# A helical minibinder against a plant CS domain-containing protein

The starting design is a three-helix minibinder of 68 residues: DNPFLRLAAELIARYQRDPSEENFRQAMILMLYALKNAPLSPAEKRELRRMIRELRRLRREARRRRRQ

Its target is a CS domain-containing protein from flowering plants (Mesangiospermae), possibly one domain of it: MGDGEPALRPPPSEPNAGNGLDLEKYSWTQQLPEVNITVPIPEGTKSRFVVCEIKKDHLKVGLKGQLPIVDGELHKQVKVDDCFWSIEDGNTLSILLTKQNQMEWWKSVIKGDPEVDTQRVEPESSKLSDLDPETRQTVEKMMFDQRQKQMGLPTSDEMQNQETLKKFMAEHPEMDFSGAKIA

Folding the sequences together gives this model.
């Protein structure tokens, strides 16, 4: 072992199944826009006994009358108004942190905590081709209609309405349809 | 009124009725695709991010019920 080798920080850990780490006091996962933190708490804990203070650059989590479970500076900033916590199944404190910068992976939740190897994280799919065929077709129609509206052209439904009106007009030649519009 | 938000709500409801990993995956892909590609106002993006958080909460709840 070289006596002159710098050991400024430990090597990053392999991610858990959710792109984060399972630590002694809490577990966390992430995707690009958000971090999820899970803290075990005693069964039946009521929300009024939970201390969960989420600031732009700081997180404090614990139970009233006890030492904080987490109390430290966040690795990166969050959008406080889009952060949320809840108690799940009466035994788990679940915390959602919405990242300020949603284009970067976090190495840790709290500065100084163990770091995850962000080169080994796996993003969730956002590809249209990964949707099942029925959902994909629905999305394709919605995107087509949006483009049609932007160009001032008929949407899928408007094109169908025009065809329906055209059929009705052909069946009722006695009526005057001059000026009829399909929006 | 936004059709992407309506579709996201439909896929979340599908997950609630049948909490399979594939139904979770489909709802998540739709919402992530919409955040990247759909013409959403800032308020609609906030709502969609809130819906993503709700879906993840529902998944955690479903996994706890399967723990036994």
């Amino acid at each position: 072992m070289g006596d002159g080798e710098p050991a400024l920080r430990p090597p990053p850990s392999e991610p858990n199944a959710g792109n984060g780490l399972d630590l002694e006091k809490y577990s966390w996962t992430q995707q690009l826009p958000e971090v999820n933190i899970t803290v075990p708490i005693p069964e039946g804990t009521k929300s009024r006994f939970v201390v969960c203070e989420i600031k732009k650059d700081h997180l404090k989590v614990g139970l009233k009358g006890q030492l904080p479970i987490v109390d430290g500076e966040l690795h990166k900033q969050v959008k406080v108004d889009d952060c949320f916590w809840s108690i799940e199944d009466g035994n788990t404190l679940s915390i959602l942190l919405t990242k300020q910068n949603q284009m970067e992976w976090w190495k840790s939740v709290i500065k100084g905590d163990p770091e995850v190897d962000t080169q080994r994280v796996e993003p969730e799919s956002s590809k249209l081709s990964d949707l099942d065929p029925e959902t994909r077709q629905t999305v394709e129609k919605m995107m087509f209609d949006q483009r049609q509206k932007q160009m001032g052209l008929p949407t899928s439904d408007e094109m169908q309405n025009q065809e329906t009106l055209k059929k009705f007009m052909a069946e009722h030649p006695e009526m005057d349809f001059s000026g009829a519009k399909i929006a | 009124d936004n059709p992407f938000l309506r579709l996201a709500a439909e896929l979340i409801a599908r997950y609630q009725r049948d909490p399979s990993e594939e139904n979770f995956r489909q709802a998540m892909i739709l919402m992530l695709y919409a955040l990247k590609n759909a013409p959403l106002s800032p308020a609609e993006k906030r709502e969609l991010r809130r819906m993503i958080r709700e879906l993840r909460r529902l998944r955690r709840e479903a996994r706890r019920r399967r723990r036994q």

Nothing here is measured in a lab: the structures are predicted, and each effect is judged by computation.

Binder helix 1 rests P3, F4 and L7 against target M142, on a target helix. Helix 2 follows the target from E124 to D132 and extends binder Y33 toward target L128, V139 and M143. Helix 3 faces the target's strands, including E34.

Every swap is in the binder, and each variant is compared with the parent sequence, the best design up to that point.

## Helix 3 at the target's strands

True or false: would R56->Y cost the binder some predicted binding?

Result: False; it gains predicted binding, and Y56 enters the parent sequence. The arginine forms salt bridges with target E34 and E124, whereas the tyrosine lies against target Q31 and P33. Binder R60 now pairs with E34 and touches target L96, while binder R59 hydrogen-bonds to Q31. The gain may reflect both the ring's fit and its neighbours' new contacts.

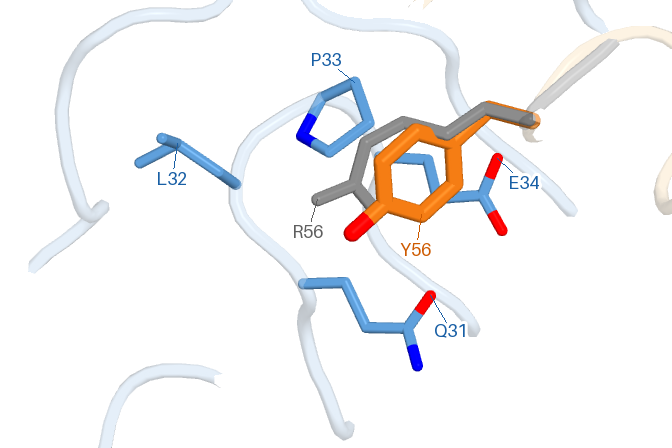
R56->Y beside target Q31, P33 and E34, with the old binder overlaid on the new pose, the old side chain gray, the new one orange and target residues blue. Here and below, any dashes link polar atoms that lie close in one sampled model; the text goes by what most predictions agree on, which may be fewer bonds.

## Helix 2 along the target's loops and helices

Is I29->T predicted to be affinity-enhancing, affinity-reducing or affinity-neutral?

Result: Affinity-reducing in the model, so I29 stays. The isoleucine nestles among target S125, S126, D130 and L131, but threonine reaches only S126 and L131. The smaller, more polar side chain probably fills this space less well.

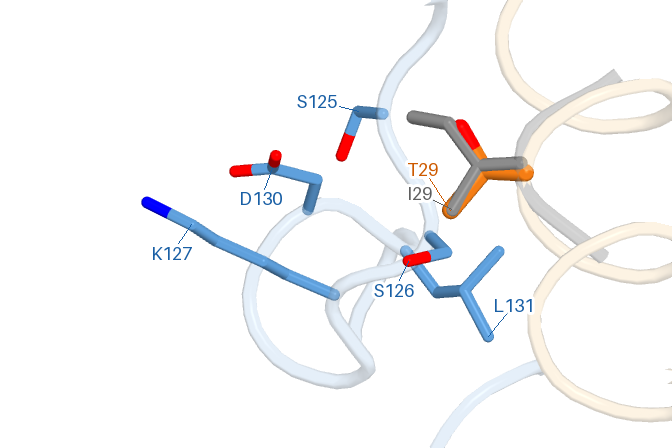
I29->T beside target S125, S126, D130 and L131.

How would R25->N change the binder's modelled engagement with the target?

Result: It weakens predicted engagement and is dropped. Binder R25 forms a salt bridge with target D130, while the short, neutral asparagine finds no lasting partner. New contacts from binder Y56 to target E124 and binder R60 to target F84 apparently do not compensate.

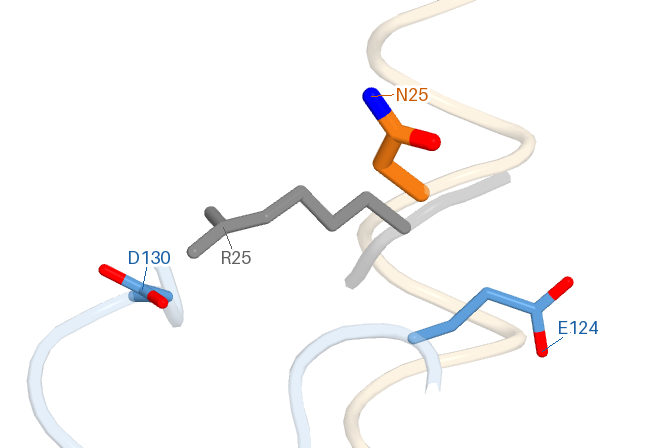
R25->N beside target E124 and D130.

Does L32->P impair predicted binding?

Result: Yes, predicted binding is severely impaired, and the swap is rejected. Leucine leans on target E124 and S126, and proline holds neither. Binder M28, R59 and R64 also lose contacts. Proline lacks the backbone NH needed for helical hydrogen bonding, so it may distort helix 2.

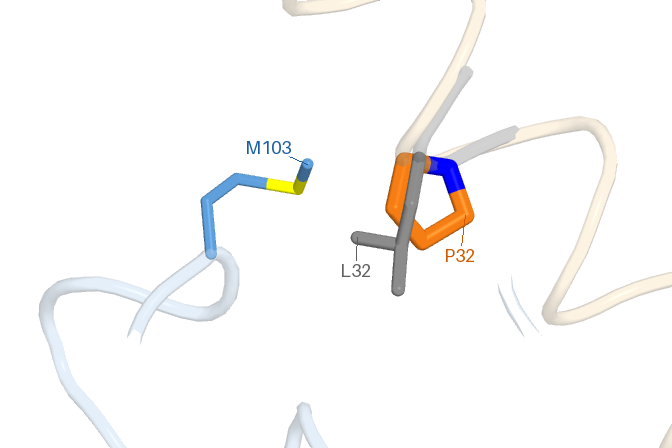
L32->P with target M103, the old binder overlaid on the new pose.

True or false: would Q26->A cost the binder some predicted binding?

Result: True, predicted binding falls, so Q26 stays. Glutamine hydrogen-bonds to the backbone of target D130 and D132 and rests against L131 and D132. Alanine only grazes the latter pair, and binder R14 loses its salt bridge to D132. A methyl group cannot hydrogen-bond, which plausibly explains the decline.

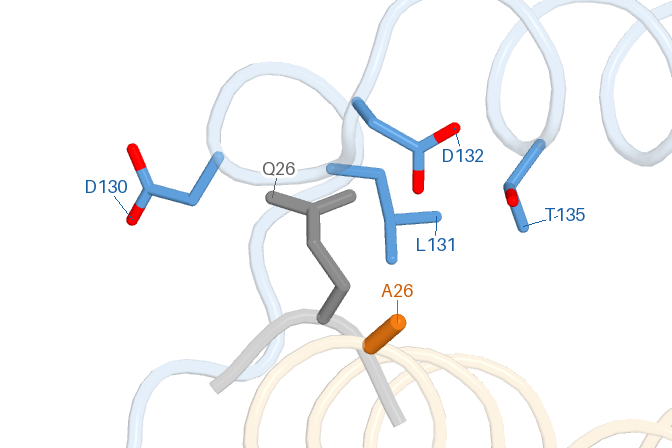
Q26->A beside target D130, L131, D132 and T135.

Would the model class N37->L as enhancing, reducing or neutral for affinity?

Result: Predicted affinity is greatly reduced, so N37 stays. Asparagine just brushes target S126 and M143, and leucine brushes only M143. Binder R67 also leaves target S86. These modest changes do not explain so large an effect.

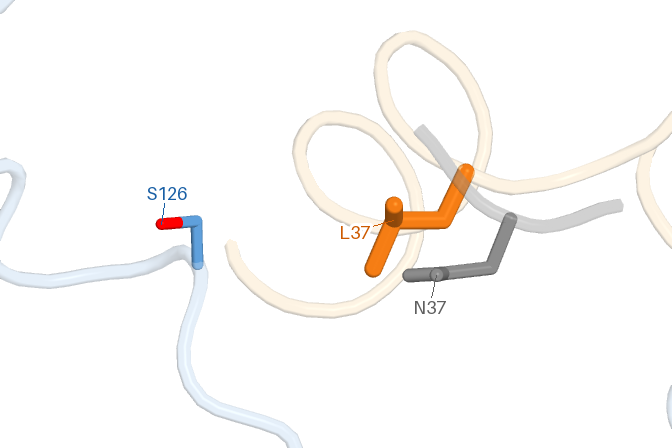
N37->L beside target S126.

How would Y33->R together with R67->Y change modelled engagement?

Result: The pair sharply weakens predicted engagement, and neither swap is kept. In the parent sequence, Y33 sits against target L128 and V139, and R67 on helix 3 meets target S86. The variant cannot be placed reliably, so its contacts are unknown. Putting a charge against the hydrophobic L128 and V139 could be costly, but neither swap is tested alone.

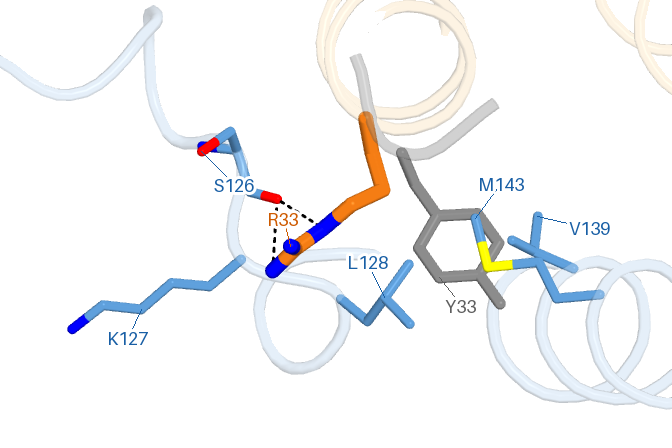
Y33->R beside target S126, L128, V139 and M143.

Does L30->Y impair predicted binding?

Result: Yes, predicted binding is impaired, so L30 stays. Leucine skims target L131 and V139, while tyrosine presses against both, yet binder P3 loses its contact with target M142. The larger ring may gain local contact at the expense of helix 1.

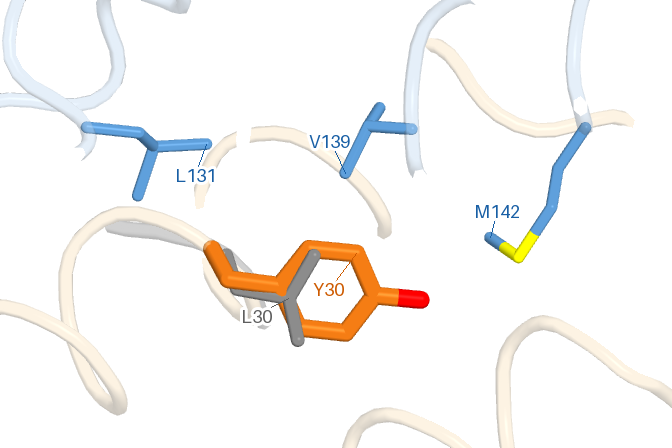
L30->Y beside target L131, V139 and M142.

## Across the interface, from strands to helices

True or false: would R53->M with R63->E cost the binder some predicted binding?

Result: True, predicted binding falls, and both helix 3 swaps are dropped. Binder R53 has no stable partner, whereas methionine reaches target W85, S94 and L96. Binder R63 lightly touches target E34, N36 and L96, whereas glutamate holds nothing. The binder shifts, breaking the links from its R59 to target Q31 and E34 and from its R60 to E34. Repulsion between the new glutamate and E34 could contribute, as could the methionine's new fit.

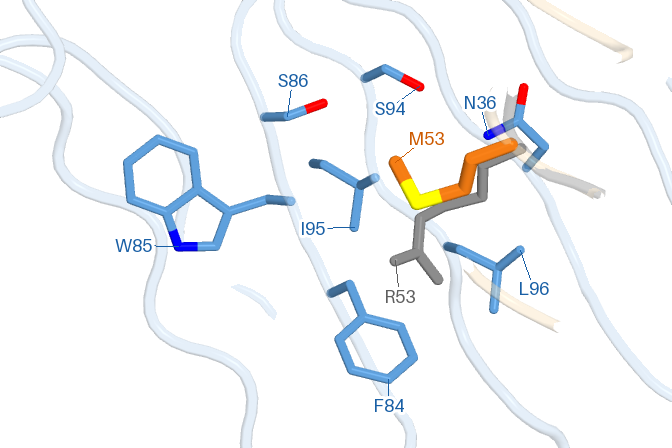
R53->M beside target W85, S94 and L96, with the old binder overlaid on the new pose.

Is F4->I with M28->K expected to enhance affinity, reduce it or leave it alone?

Result: The pair greatly reduces predicted affinity and is discarded. On helix 1, F4 covers target M142 and M143, but isoleucine covers only M142. On helix 2, M28 rests on target E124, while lysine only grazes E124 and Q31. Binder A38 gains contact with M143, but the links from binder R14 to target D132 and binder R59 to Q31 disappear. Poorer packing at either site could be responsible.

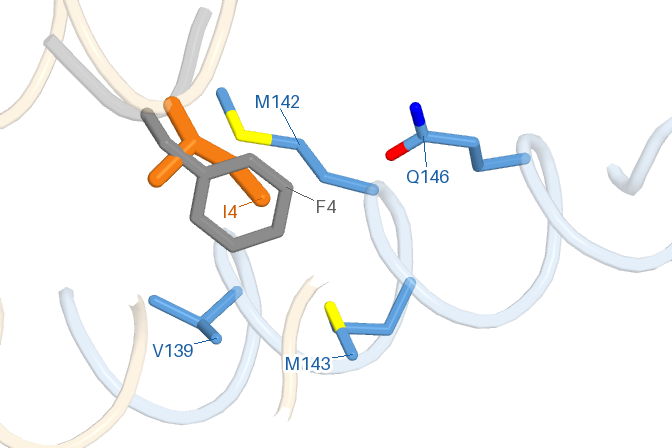
F4->I beside target V139, M142, M143 and Q146.

How would R60->F change modelled engagement?

Result: It weakens predicted engagement, so R60 stays. This helix 3 arginine pairs with target E34 and lies along L96, whereas phenylalanine scarcely reaches L96. Binder R59, R64 and R67 lose contacts too, suggesting that a rigid, uncharged ring seats the helix less well than a long, flexible arginine.

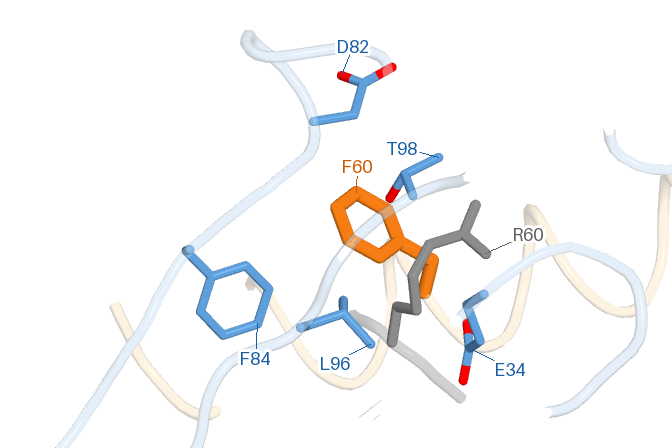
R60->F beside target E34, F84, L96 and T98.

Does Q26->N impair predicted binding?

Result: No; predicted binding is about the same, and the parent sequence keeps Q26. The shorter amide on helix 2 gives up target L131 and the D130 backbone, but keeps the D132 backbone bond and adds hydrogen bonds to D132 and T135. Binder R14 loses its salt bridge, as it does with Q26->A, so alanine's decline more likely stems from its missing amide.

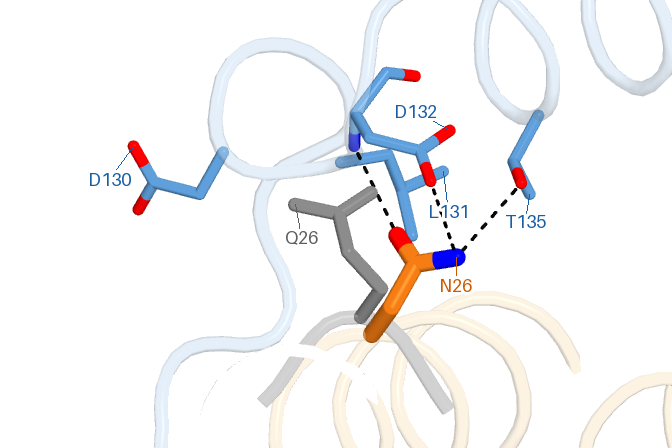
Q26->N beside target D130, L131, D132 and T135.

## Helix 3 near target E34 and F84

True or false: would R67->A cost the binder some predicted binding?

Result: False; it gains predicted binding, and A67 joins Y56 in the parent sequence. Arginine rests against target S86, which alanine hardly reaches, so the contacts do not explain the gain. Alanine may simply suit this helix end, where a long side chain seems unnecessary.

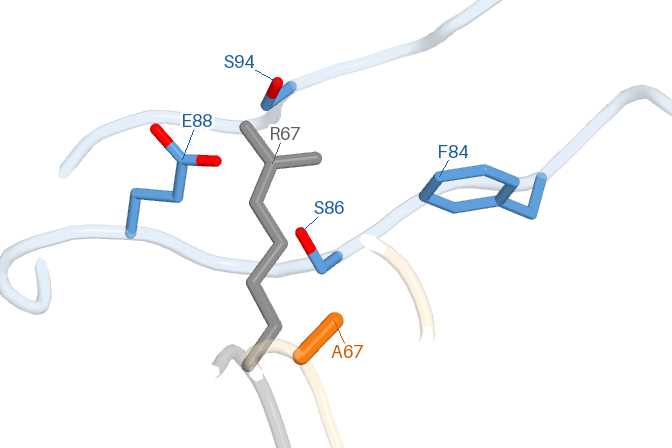
R67->A beside target F84, S86, E88 and S94.

Is R63->L predicted to be affinity-enhancing, affinity-reducing or affinity-neutral?

Result: Affinity-reducing in the model, so R63 stays. In the updated parent sequence, R63 forms a salt bridge with target E34, hydrogen-bonds to N36 and lies against F84. Leucine keeps only F84. Binder Y56 replaces R59 in bonding to target Q31, and binder A67 meets F84, but these changes apparently cannot offset the lost polar contacts.

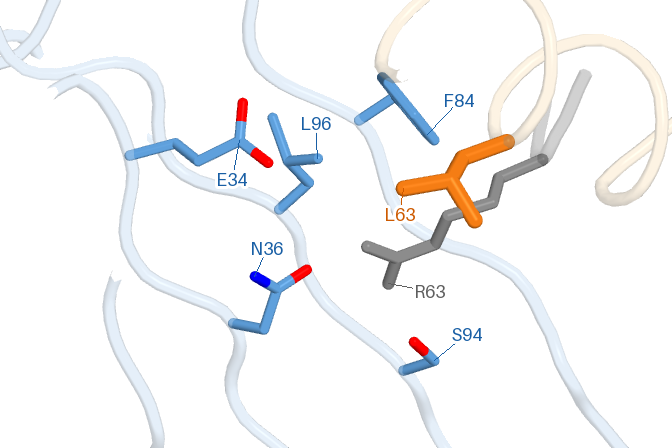
R63->L beside target E34, N36 and F84.

How would R59->F change modelled engagement?

Result: It greatly weakens predicted engagement and is dropped. Binder R59 hydrogen-bonds to target Q31 and forms a salt bridge with E34. The phenyl ring can do neither and finds no steady contact of its own.

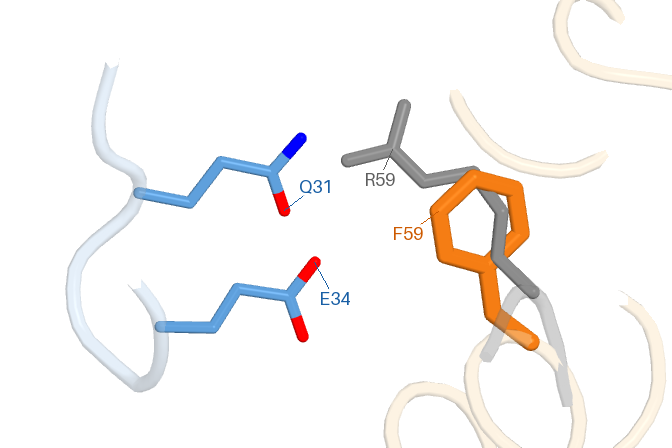
R59->F beside target Q31 and E34.

Does R59->A impair predicted binding?

Result: Yes, predicted binding is severely impaired, so R59 stays. Alanine also loses target Q31 and E34, and binder R14 parts from target D132. Since small and bulky replacements both fare badly, the likely cause is the loss of arginine's charge and hydrogen bonding.

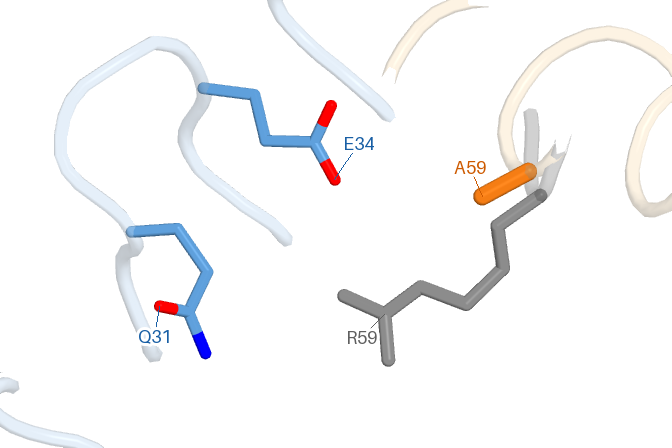
R59->A beside target Q31 and E34.

## Helix 2 at the loop around target S125

True or false: would I29->N cost the binder some predicted binding?

Result: True, predicted binding falls, so I29 stays. Of isoleucine's contacts with target S125, S126, D130 and L131, asparagine retains only S125. Together with the threonine variant, this suggests that the site prefers hydrophobic bulk despite its polar surroundings.

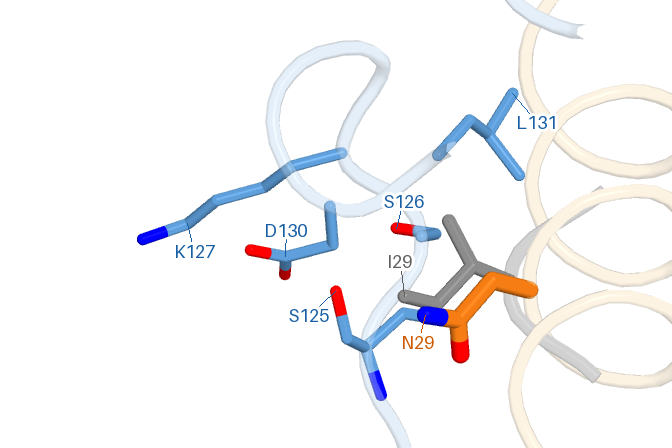
I29->N beside target S125, S126, D130 and L131.

Would the model class M28->L with L32->N as enhancing, reducing or neutral for affinity?

Result: Predicted affinity is enhanced, and both swaps are kept. Binder L28 rests on target E124 as methionine does. Binder N32 gives up leucine's contact with E124, stays against target S126 and adds a hydrogen bond to the S125 backbone. Meanwhile, binder Y33 leaves target M143, and binder R60 loses its salt bridge to target E34. An amide suits the exposed backbone of a loop, but neither swap can be credited alone.

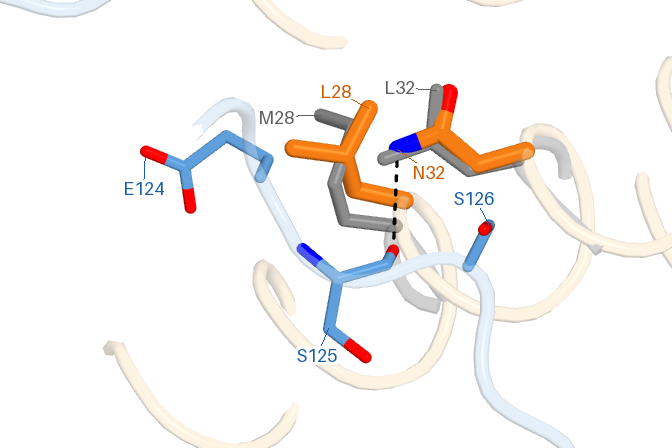
L32->N and M28->L beside target E124, S125 and S126.

## The whole interface

The best design carries M28->L, L32->N, R56->Y and R67->A, and is predicted to bind far better than the starting design.

Its sequence is: DNPFLRLAAELIARYQRDPSEENFRQALILMNYALKNAPLSPAEKRELRRMIRELYRLRREARRRRAQ

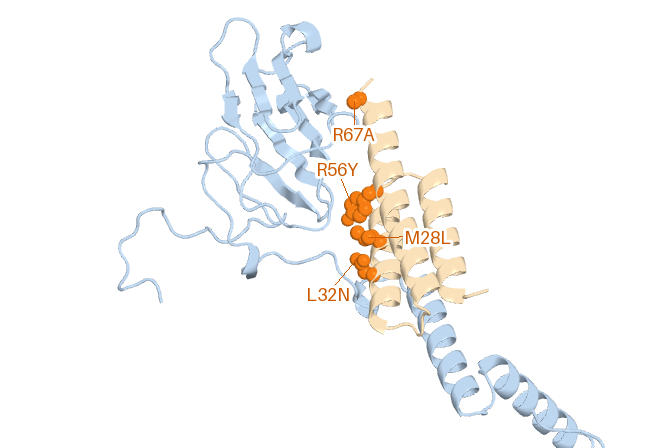
The final complex, with the target pale blue, the binder pale orange and side chains that differ from the start as orange spheres.

Against the target's helices, the predictions favor hydrophobic and aromatic side chains: binder P3, F4 and L7 around target M142, binder Y33 on target L128 and V139, and binder I29 and L30 on target L131. Along the target's loops, they favor amides that reach the backbone, with glutamine or asparagine at binder position 26 and N32 in combination with L28. They also favor keeping binder R25 and N37, although neither has a steady contact in the final complex.

Against the strands, the predictions favor tyrosine at binder position 56 and arginines at 59, 60 and 63. Of these arginines, R59 appears the most important, holding target Q31 and E34, while R60 and R63 end up against target L96 and F84 respectively. A small alanine is preferred to arginine at binder position 67.

On the binder, the predictions argue against proline at 32, small polar residues at 29, tyrosine at 30, alanine at 26, leucine at 37 and hydrophobic replacements for the arginines near target E34. They also disfavor Y33->R with R67->Y, F4->I with M28->K, and R53->M with R63->E, each judged only as a pair.